# Fitting a helical minibinder to a greasy, acidic site

A surface that mixes exposed hydrophobic side chains with acidic ones poses an awkward chemical problem. A binder gains by hiding the greasy parts from water, but it can pay heavily for burying a carboxylate without a partner. The target here, a phage tail assembly chaperone protein (E, or 41 or 14) from Hyphomicrobiales, or possibly one domain of it, offered such a surface.

The target sequence: MKKQIVTLASPITINGKDVNEITLVREPIGRELGNFTPFDVAEGNIKALAYVLPKICSPHLPSTAIKDMSTGNIMAMTAGFNRFFDGLEPDGLVKTVETNPSQTTTSTTSPSQSDQKA

The starting design, a helical minibinder of 64 residues: MHRELRRLLRVFRRFLRNAESKEDALDILRMFEKIAYLKKRYYGISERDYREVLRRMRRRAAAV

Computed backbone of the complex, before any changes:
């Protein structure tokens, strides 16, 4: 069972206590997505987040708590959900390193993949 | 560019507007690069369109 720990951008209050971390205890199953796709959740669609995340959060957050989150907290929750997809990208296409967004081939030695103009 | 990647780019720009630092922008970029890859795979999007959306997202994140 794979869980994802979300460190919030700012604390929220749950049951009178400030909470800095929300755990997504598992991936949602298809029934729990409703009419949303996994991409809707991964892209931070607030309706998708508010529908899906309450089903997998600990501590529990109702849909209204999700809808009332700051933009920073919504982004943190979205990033946490996206970590369920780690390892689905191909080796060598887009390097999803934890701290380095560079591609597999740098533009210095192999200019073929760098179309950056910066 | 494939419409699903154009939609992704619009959403990405919205996330970047809320970035408070270059570090936030890079975190957002990494997240959206994964989404772009999965959309490419799921929708059968061309390598050219995929590379183009990556280029645009990286450029915008660098400008934060």
């Amino acid at each position: 069972m794979k869980k994802q720990i979300v460190t919030l951008a700012s604390p929220i209050t749950i049951n009178g206590k400030d909470v800095n971390e929300i755990t997504l205890v598992r991936e949602p199953i298809g029934r729990e997505l409703g009419n949303f796709t996994p991409f809707d959740v991964a892209e931070g669609n607030i309706k998708a987040l508010a529908y899906v995340l309450p089903k997998i959060c600990s501590p529990h957050l109702p849909s209204t708590a999700i809808k009332d989150m700051s933009t920073g907290n919504i982004m943190a929750m979205t990033a946490g959900f996206n970590r369920f997809f780690d390892g689905l990208e191909p080796d060598g296409l887009v390097k999803t390193v934890e701290t380095n967004p560079s591609q597999t081939t740098t533009s210095t030695t192999s200019p073929s993949q760098s179309d950056q103009k910066a | 560019m494939h419409r699903e990647l154009r939609r992704l780019l619009r959403v990405f720009r919205r996330f970047l507007r809320n970035a408070e630092s270059k570090e936030d922008a890079l975190d957002i970029l990494r997240m959206f690069e994964k989404i772009a890859y999965l959309k490419k795979r799921y929708y059968g999007i061309s390598e050219r369109d995929y590379r183009e959306v990556l280029r645009r997202m990286r450029r915008r994140a660098a400008a934060v």

At each step, a script made one or two substitutions in the best design so far, called the incumbent. All structures and binding effects came from evaluating computer-modelled interfaces, and none was measured.

## The middle of helix 2 and the outlying helix 3

Step 1 made M31A in the binder's second helix, where Met31 had rested against Thr78, Ala79 and Asn82 of the target. The variant was a poorer predicted binder, so the starting design remained the incumbent. No reliable placement on the target emerged. Methionine is long and flexible enough to spread over a helix surface, and alanine probably could not reach across the gap.

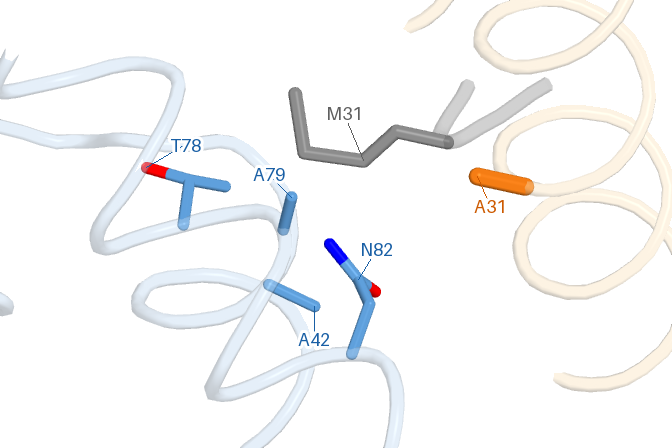
M31A beside target Ala42, Thr78, Ala79 and Asn82, with the old side chain in gray, the new one in orange and the target's residues in blue. In every panel, a dashed line is a polar contact in that particular model; some don't hold up in repeat predictions, and the text doesn't count them.

Step 2, R55H, changed an arginine on the binder's third helix that had no lasting contact with the target. Predicted affinity stayed about the same, and the substitution was not kept. Histidine did not engage the target either, which suggested that the position lay outside the working interface.

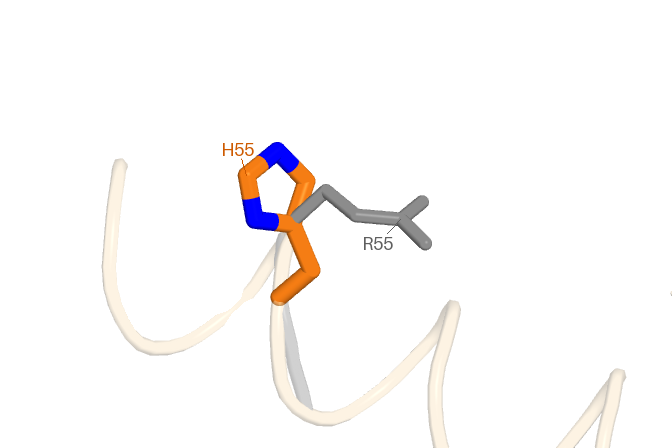
R55H, with the old binder laid onto the new pose and no target residue near enough to draw.

In step 3, K39V replaced a binder lysine that lay against target Phe39 and formed a salt bridge with target Glu43. Computed binding went down, and the complex could not be modelled with confidence. Lysine offers a hydrocarbon stem to an aromatic ring and a charged tip to a carboxylate. Valine is short and uncharged, so it presumably left the glutamate without that partner.

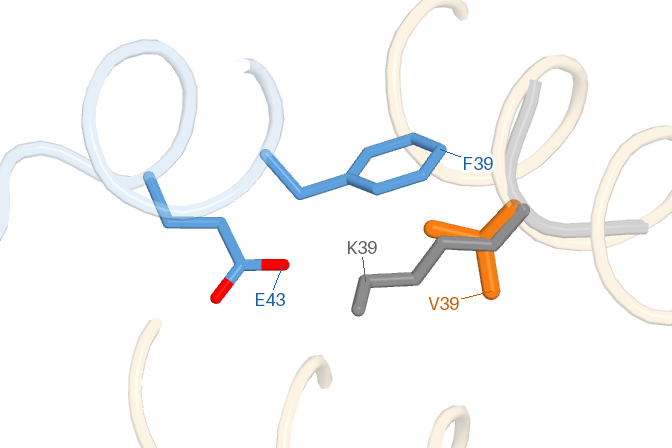
K39V near target Phe39 and Glu43, with the variant laid onto the earlier design's pose.

Step 4 returned to the binder's noncontacting Arg55 with R55Y. The variant was predicted to bind about as well as the incumbent, which stayed in place. Tyrosine found no steady partner, although the binder moved and its Tyr37 lost contact with target Leu88. Apparently neither change mattered much.

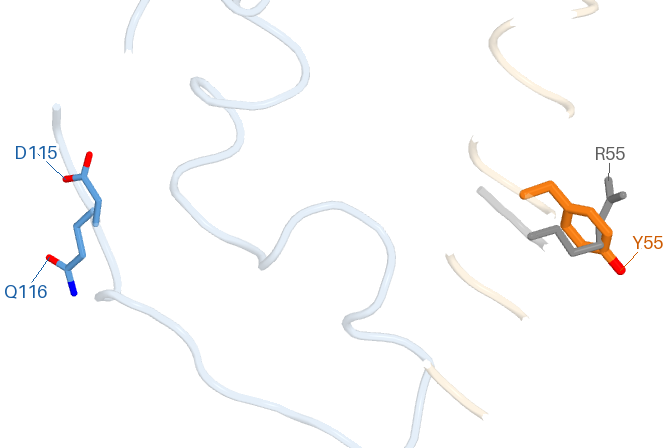
R55Y, shown with target Asp115 and Gln116.

Step 5 reversed a charge with K34E. The binder's Lys34 had formed a salt bridge with target Asp86 and leaned on target Glu89. Predicted affinity was lower, and the variant had no dependable bound arrangement. The likely cause was electrostatic, since the substitution removed an attraction and set a new carboxylate beside those acidic residues.

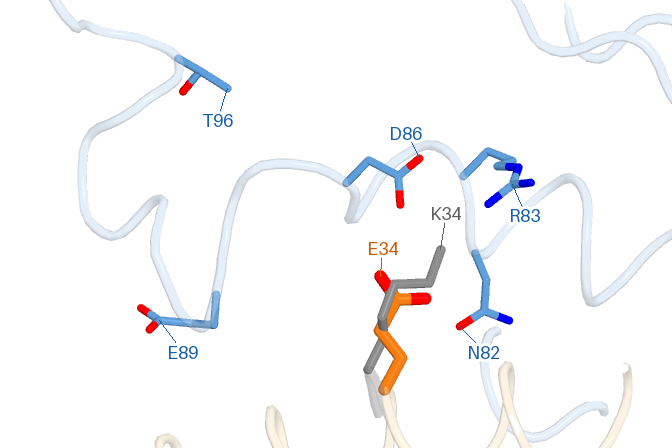
K34E among target Asn82, Arg83, Asp86, Glu89 and Thr96.

Step 6, E47L, replaced a glutamate on binder helix 3 that made no consistent contact with the target. Computed binding was essentially unchanged, and the incumbent stood. The binder settled differently, but leucine also went without a steady partner, so its hydrophobic surface probably had nothing to cover.

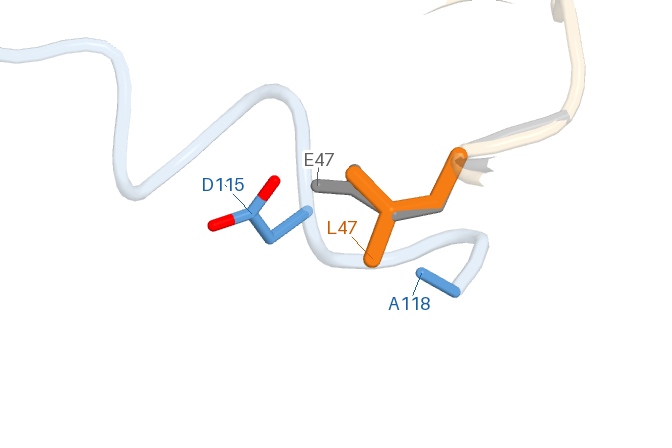
E47L and target Asp115 and Ala118, with the old binder laid onto the new pose.

## Around the target's Phe39 and Leu88

Step 7 tried L38W at a binder leucine nestled against target Phe39, Phe85 and Leu88. This variant was predicted to bind worse, and its position on the target was uncertain. Both side chains are hydrophobic, so shape seemed the likelier problem: a broad, rigid indole may not have fitted where a branched leucine did.

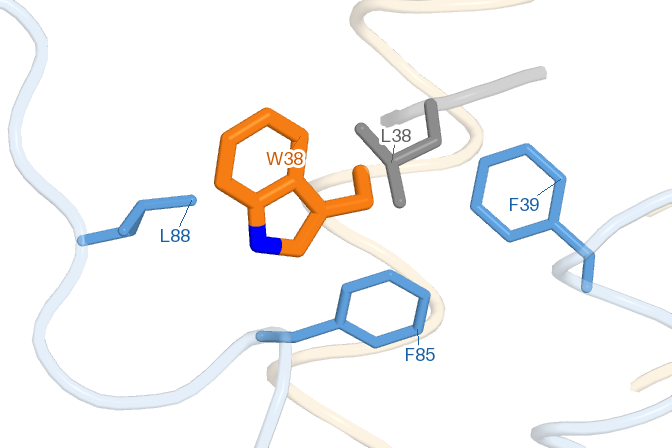
L38W beside target Phe39, Phe85 and Leu88.

Step 8 combined K39N and R55D. Binder Lys39 had touched target Phe39 and paired with target Glu43, while binder Arg55 had no regular partner. The result was a poorer predicted binder with no trustworthy pose. Neither substitution was tested alone, but earlier steps made K39N the stronger suspect. Like valine, asparagine lacks lysine's reach and charge.

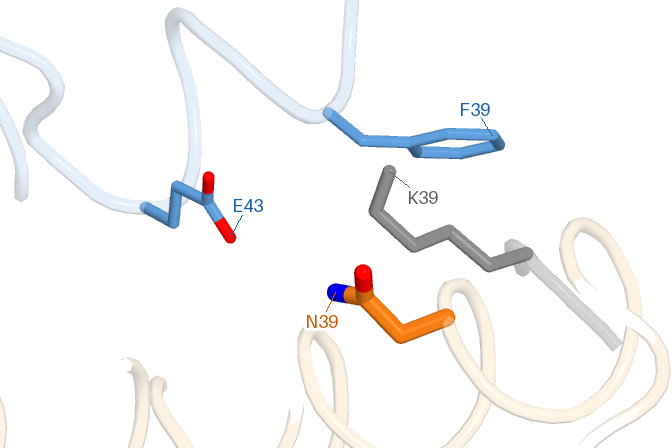
K39N beside target Phe39 and Glu43.

Step 9 paired R41F with R51H. Binder Arg41 had donated a hydrogen bond to the backbone of target Leu88, and binder Arg51 had no stable contact. Predicted affinity hardly moved, so neither substitution was carried forward. In an altered pose, the new phenylalanine lay against target Leu93, the histidine stayed unengaged, and binder Tyr37 parted from target Leu88. The new hydrophobic contact may have roughly offset the losses.

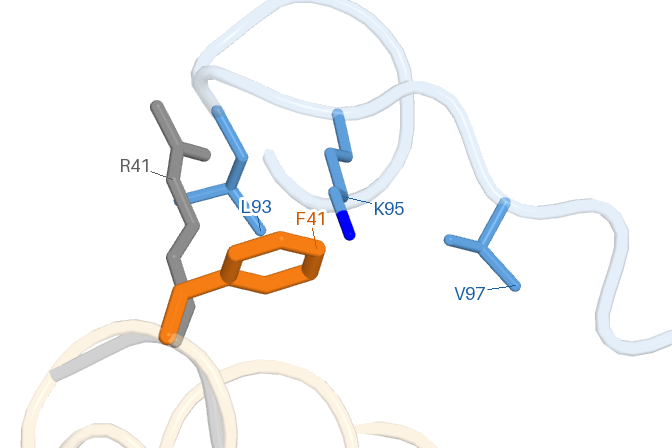
R41F near target Leu93, Lys95 and Val97, with the old binder laid onto the new pose.

Step 10 made D24M and Y42A, toward opposite ends of binder helix 2. Asp24 had no persistent contact, whereas Tyr42 sat against target Phe39. Computed binding went up, and this variant became the incumbent. The new Met24 only grazed target Met75, and the binder's Ala42 still reached target Phe39. Removing a negative charge near an acidic target might have helped, as might trimming a bulky ring, but their contributions could not be separated.

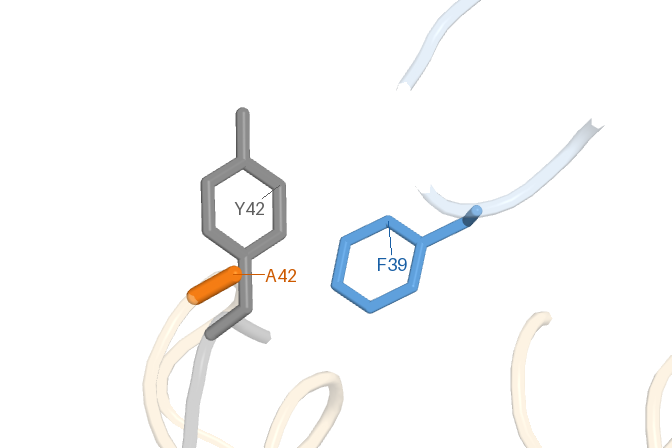
Y42A next to target Phe39.

## Helices 1 and 2 along the target's Phe39 and Glu43

In step 11, V11A shortened a valine on binder helix 1 that pressed against target Glu43. Predicted affinity was far higher, and V11A joined D24M and Y42A in the incumbent. Alanine still touched the glutamate, and binder Arg14 gained a hydrogen bond to that residue's backbone, while binder Met31 lost contact with target Thr78. The smaller side chain plausibly let helix 1 sit closer. Alanine also favors helices more than beta-branched valine does, which may have contributed.

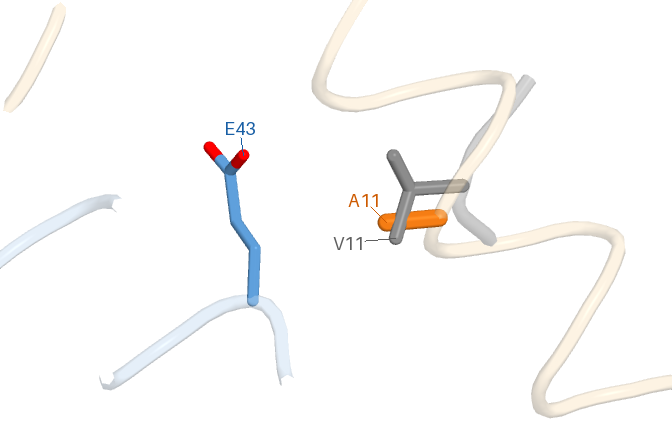
V11A next to target Glu43.

Step 12, A42V, enlarged the binder alanine that touched target Phe39. The variant was predicted to bind about equally well, so alanine stayed. Valine met the same ring, suggesting that there was room for its extra methyl groups but little to gain from them.

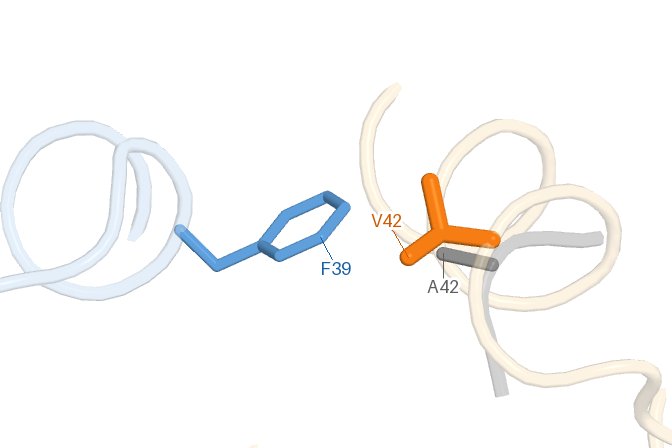
The binder substitution A42V next to target Phe39.

Step 13 introduced L38F and Y43F. Binder Leu38 had contacted target Phe39, Phe85 and Leu88, and binder Tyr43 had also lain against target Phe39. Computed binding went down sharply. The pose changed, yet both phenylalanines kept their predecessors' partners, so the contacts alone did not explain the drop. A poorly fitting ring at binder position 38 would agree with the tryptophan result, although loss of the tyrosine hydroxyl could also have mattered.

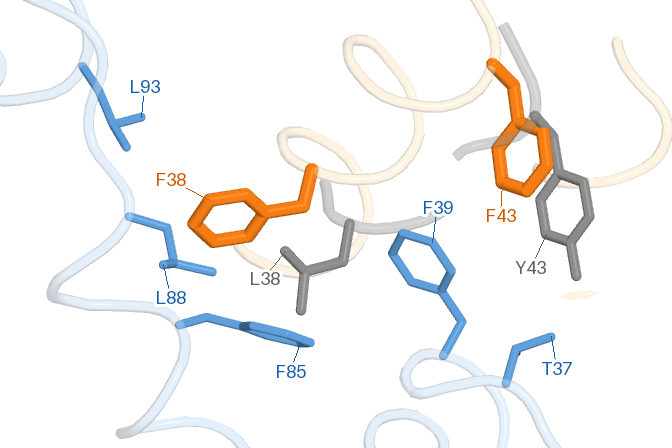
L38F and Y43F with target Thr37, Phe39, Phe85, Leu88 and Leu93.

Step 14 put L8H and F15W into binder helix 1. Leu8 had rested on target Glu43, and Phe15 on target Gly44, Met75 and Thr78. The variant was a far poorer predicted binder. Both new residues touched target Glu43 and hydrogen-bonded to it, the tryptophan through the target's backbone while keeping the phenylalanine's partners.

The binder also moved. Its Phe32 reached target Glu43, its Glu4 drew away from that like charge, and its Arg41 bonded to the backbone of target Leu88, but its Arg14 lost the backbone bond gained with V11A. The new rings may have displaced helix 1, though neither could be blamed alone. Added hydrogen bonds did not guarantee a better prediction.

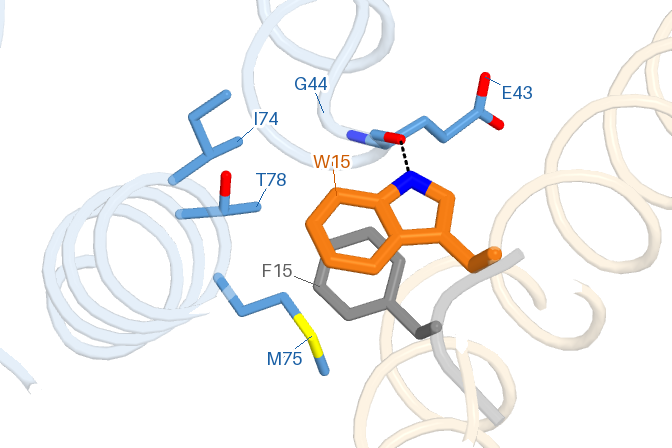
F15W among target Glu43, Gly44, Ile74, Met75 and Thr78.

## Side chains surrounding the target's Ala42 and Glu43

Step 15, I35V, removed a single carbon from a binder isoleucine that, in the incumbent, touched target Phe39, Ala42 and Glu43. Predicted affinity was far lower. Of those partners, valine retained only target Ala42. As the binder shifted, its Asn18 left target Met75, while its Met31 regained target Thr78 and its Arg41 bonded to the backbone of target Leu88. Those additions apparently could not make up for thinner packing at the center.

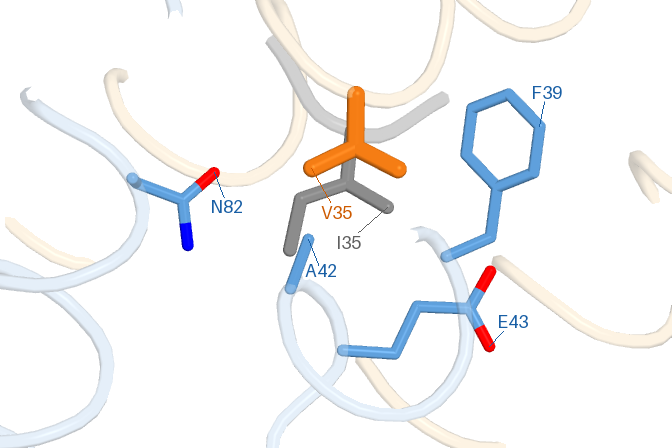
I35V with target Phe39, Ala42, Glu43 and Asn82.

Step 16 tested K39R at the binder lysine that spanned target Phe39 and salt-bridged to target Glu43. The variant was predicted to bind far worse, and no convincing complex emerged. Positive charge alone was evidently insufficient. Together with the valine and asparagine variants, this suggested a need for lysine's combination of length, charge and a compact tip.

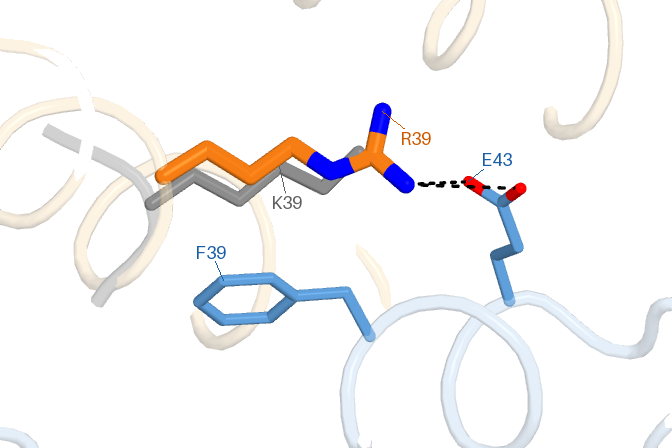
K39R beside target Phe39 and Glu43.

Step 17 revisited binder Ile35, the neighbor of target Phe39, Ala42 and Glu43, with I35M. Computed binding went down. In a shifted pose, methionine reached the target's Ala42 and Glu43 but missed its Phe39. Valine had lost that ring too, so isoleucine's particular length and branching probably suited the space.

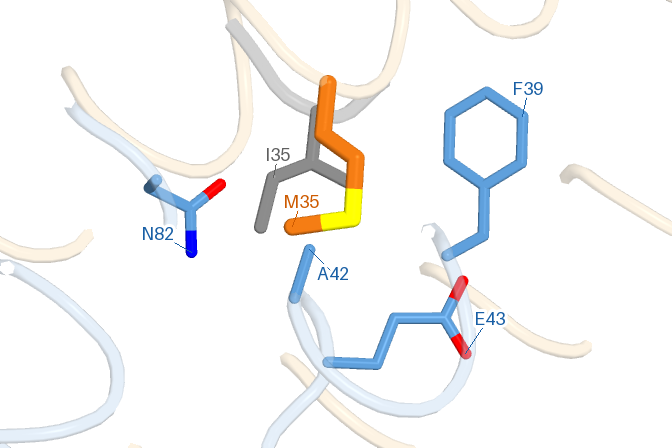
I35M with target Phe39, Ala42, Glu43 and Asn82.

Step 18, L8A, shortened the binder leucine lying against target Glu43. The variant was a better predicted binder and became the incumbent. Alanine only brushed the glutamate, which now contacted binder Phe32 and was no longer close to binder Glu4. Less crowding and less charge repulsion were plausible reasons. The same Phe32 and Glu4 changes had appeared in step 14, however, so they did not ensure a gain by themselves.

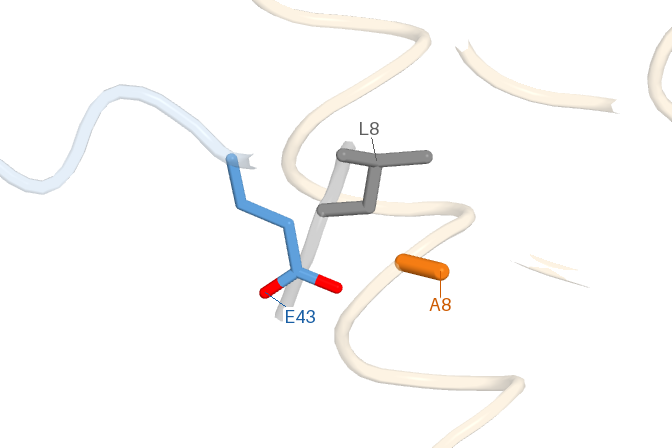
L8A next to target Glu43.

## The interface as a whole

The best design carried L8A, V11A, D24M and Y42A. It was predicted to bind far better than the start, and its interface was modelled with confidence.

Its sequence: MHRELRRALRAFRRFLRNAESKEMALDILRMFEKIAYLKKRAYGISERDYREVLRRMRRRAAAV

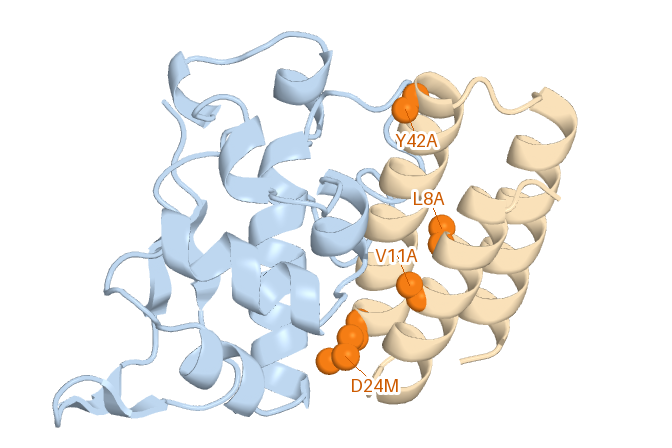
The whole final complex, with the target in pale blue, the binder in pale orange and the side chains that differ from the start as orange spheres.

The predictions favored keeping the core contacts of binder helix 2. These were a long Met31 against target Ala79 and Asn82, a branched Ile35 against target Ala42 and Glu43, and an aliphatic Leu38 against target Phe39, Phe85 and Leu88. Beside them, binder Lys34 and Lys39 paired with target Asp86 and Glu43, respectively.

On binder helix 1, the predictions favored alanine at positions 8 and 11, facing target Glu43. In that arrangement, binder Arg14 bonded to the glutamate's backbone and binder Phe15 covered target Gly44, Met75 and Thr78. Alanine or valine served at binder position 42, and the helix 3 positions tested offered no evident gain.

The changes to avoid were shortening binder Met31, reshaping Ile35, making position 34 acidic, and replacing Lys39, even with arginine. Aromatic rings at binder position 38 also looked unfavorable, as did bulkier rings on helix 1, though some of that evidence came from paired substitutions. Overall, the predictions favored closely fitted hydrophobic side chains, lysines beside the target's acids, and small residues where helix 1 passed the target's Glu43.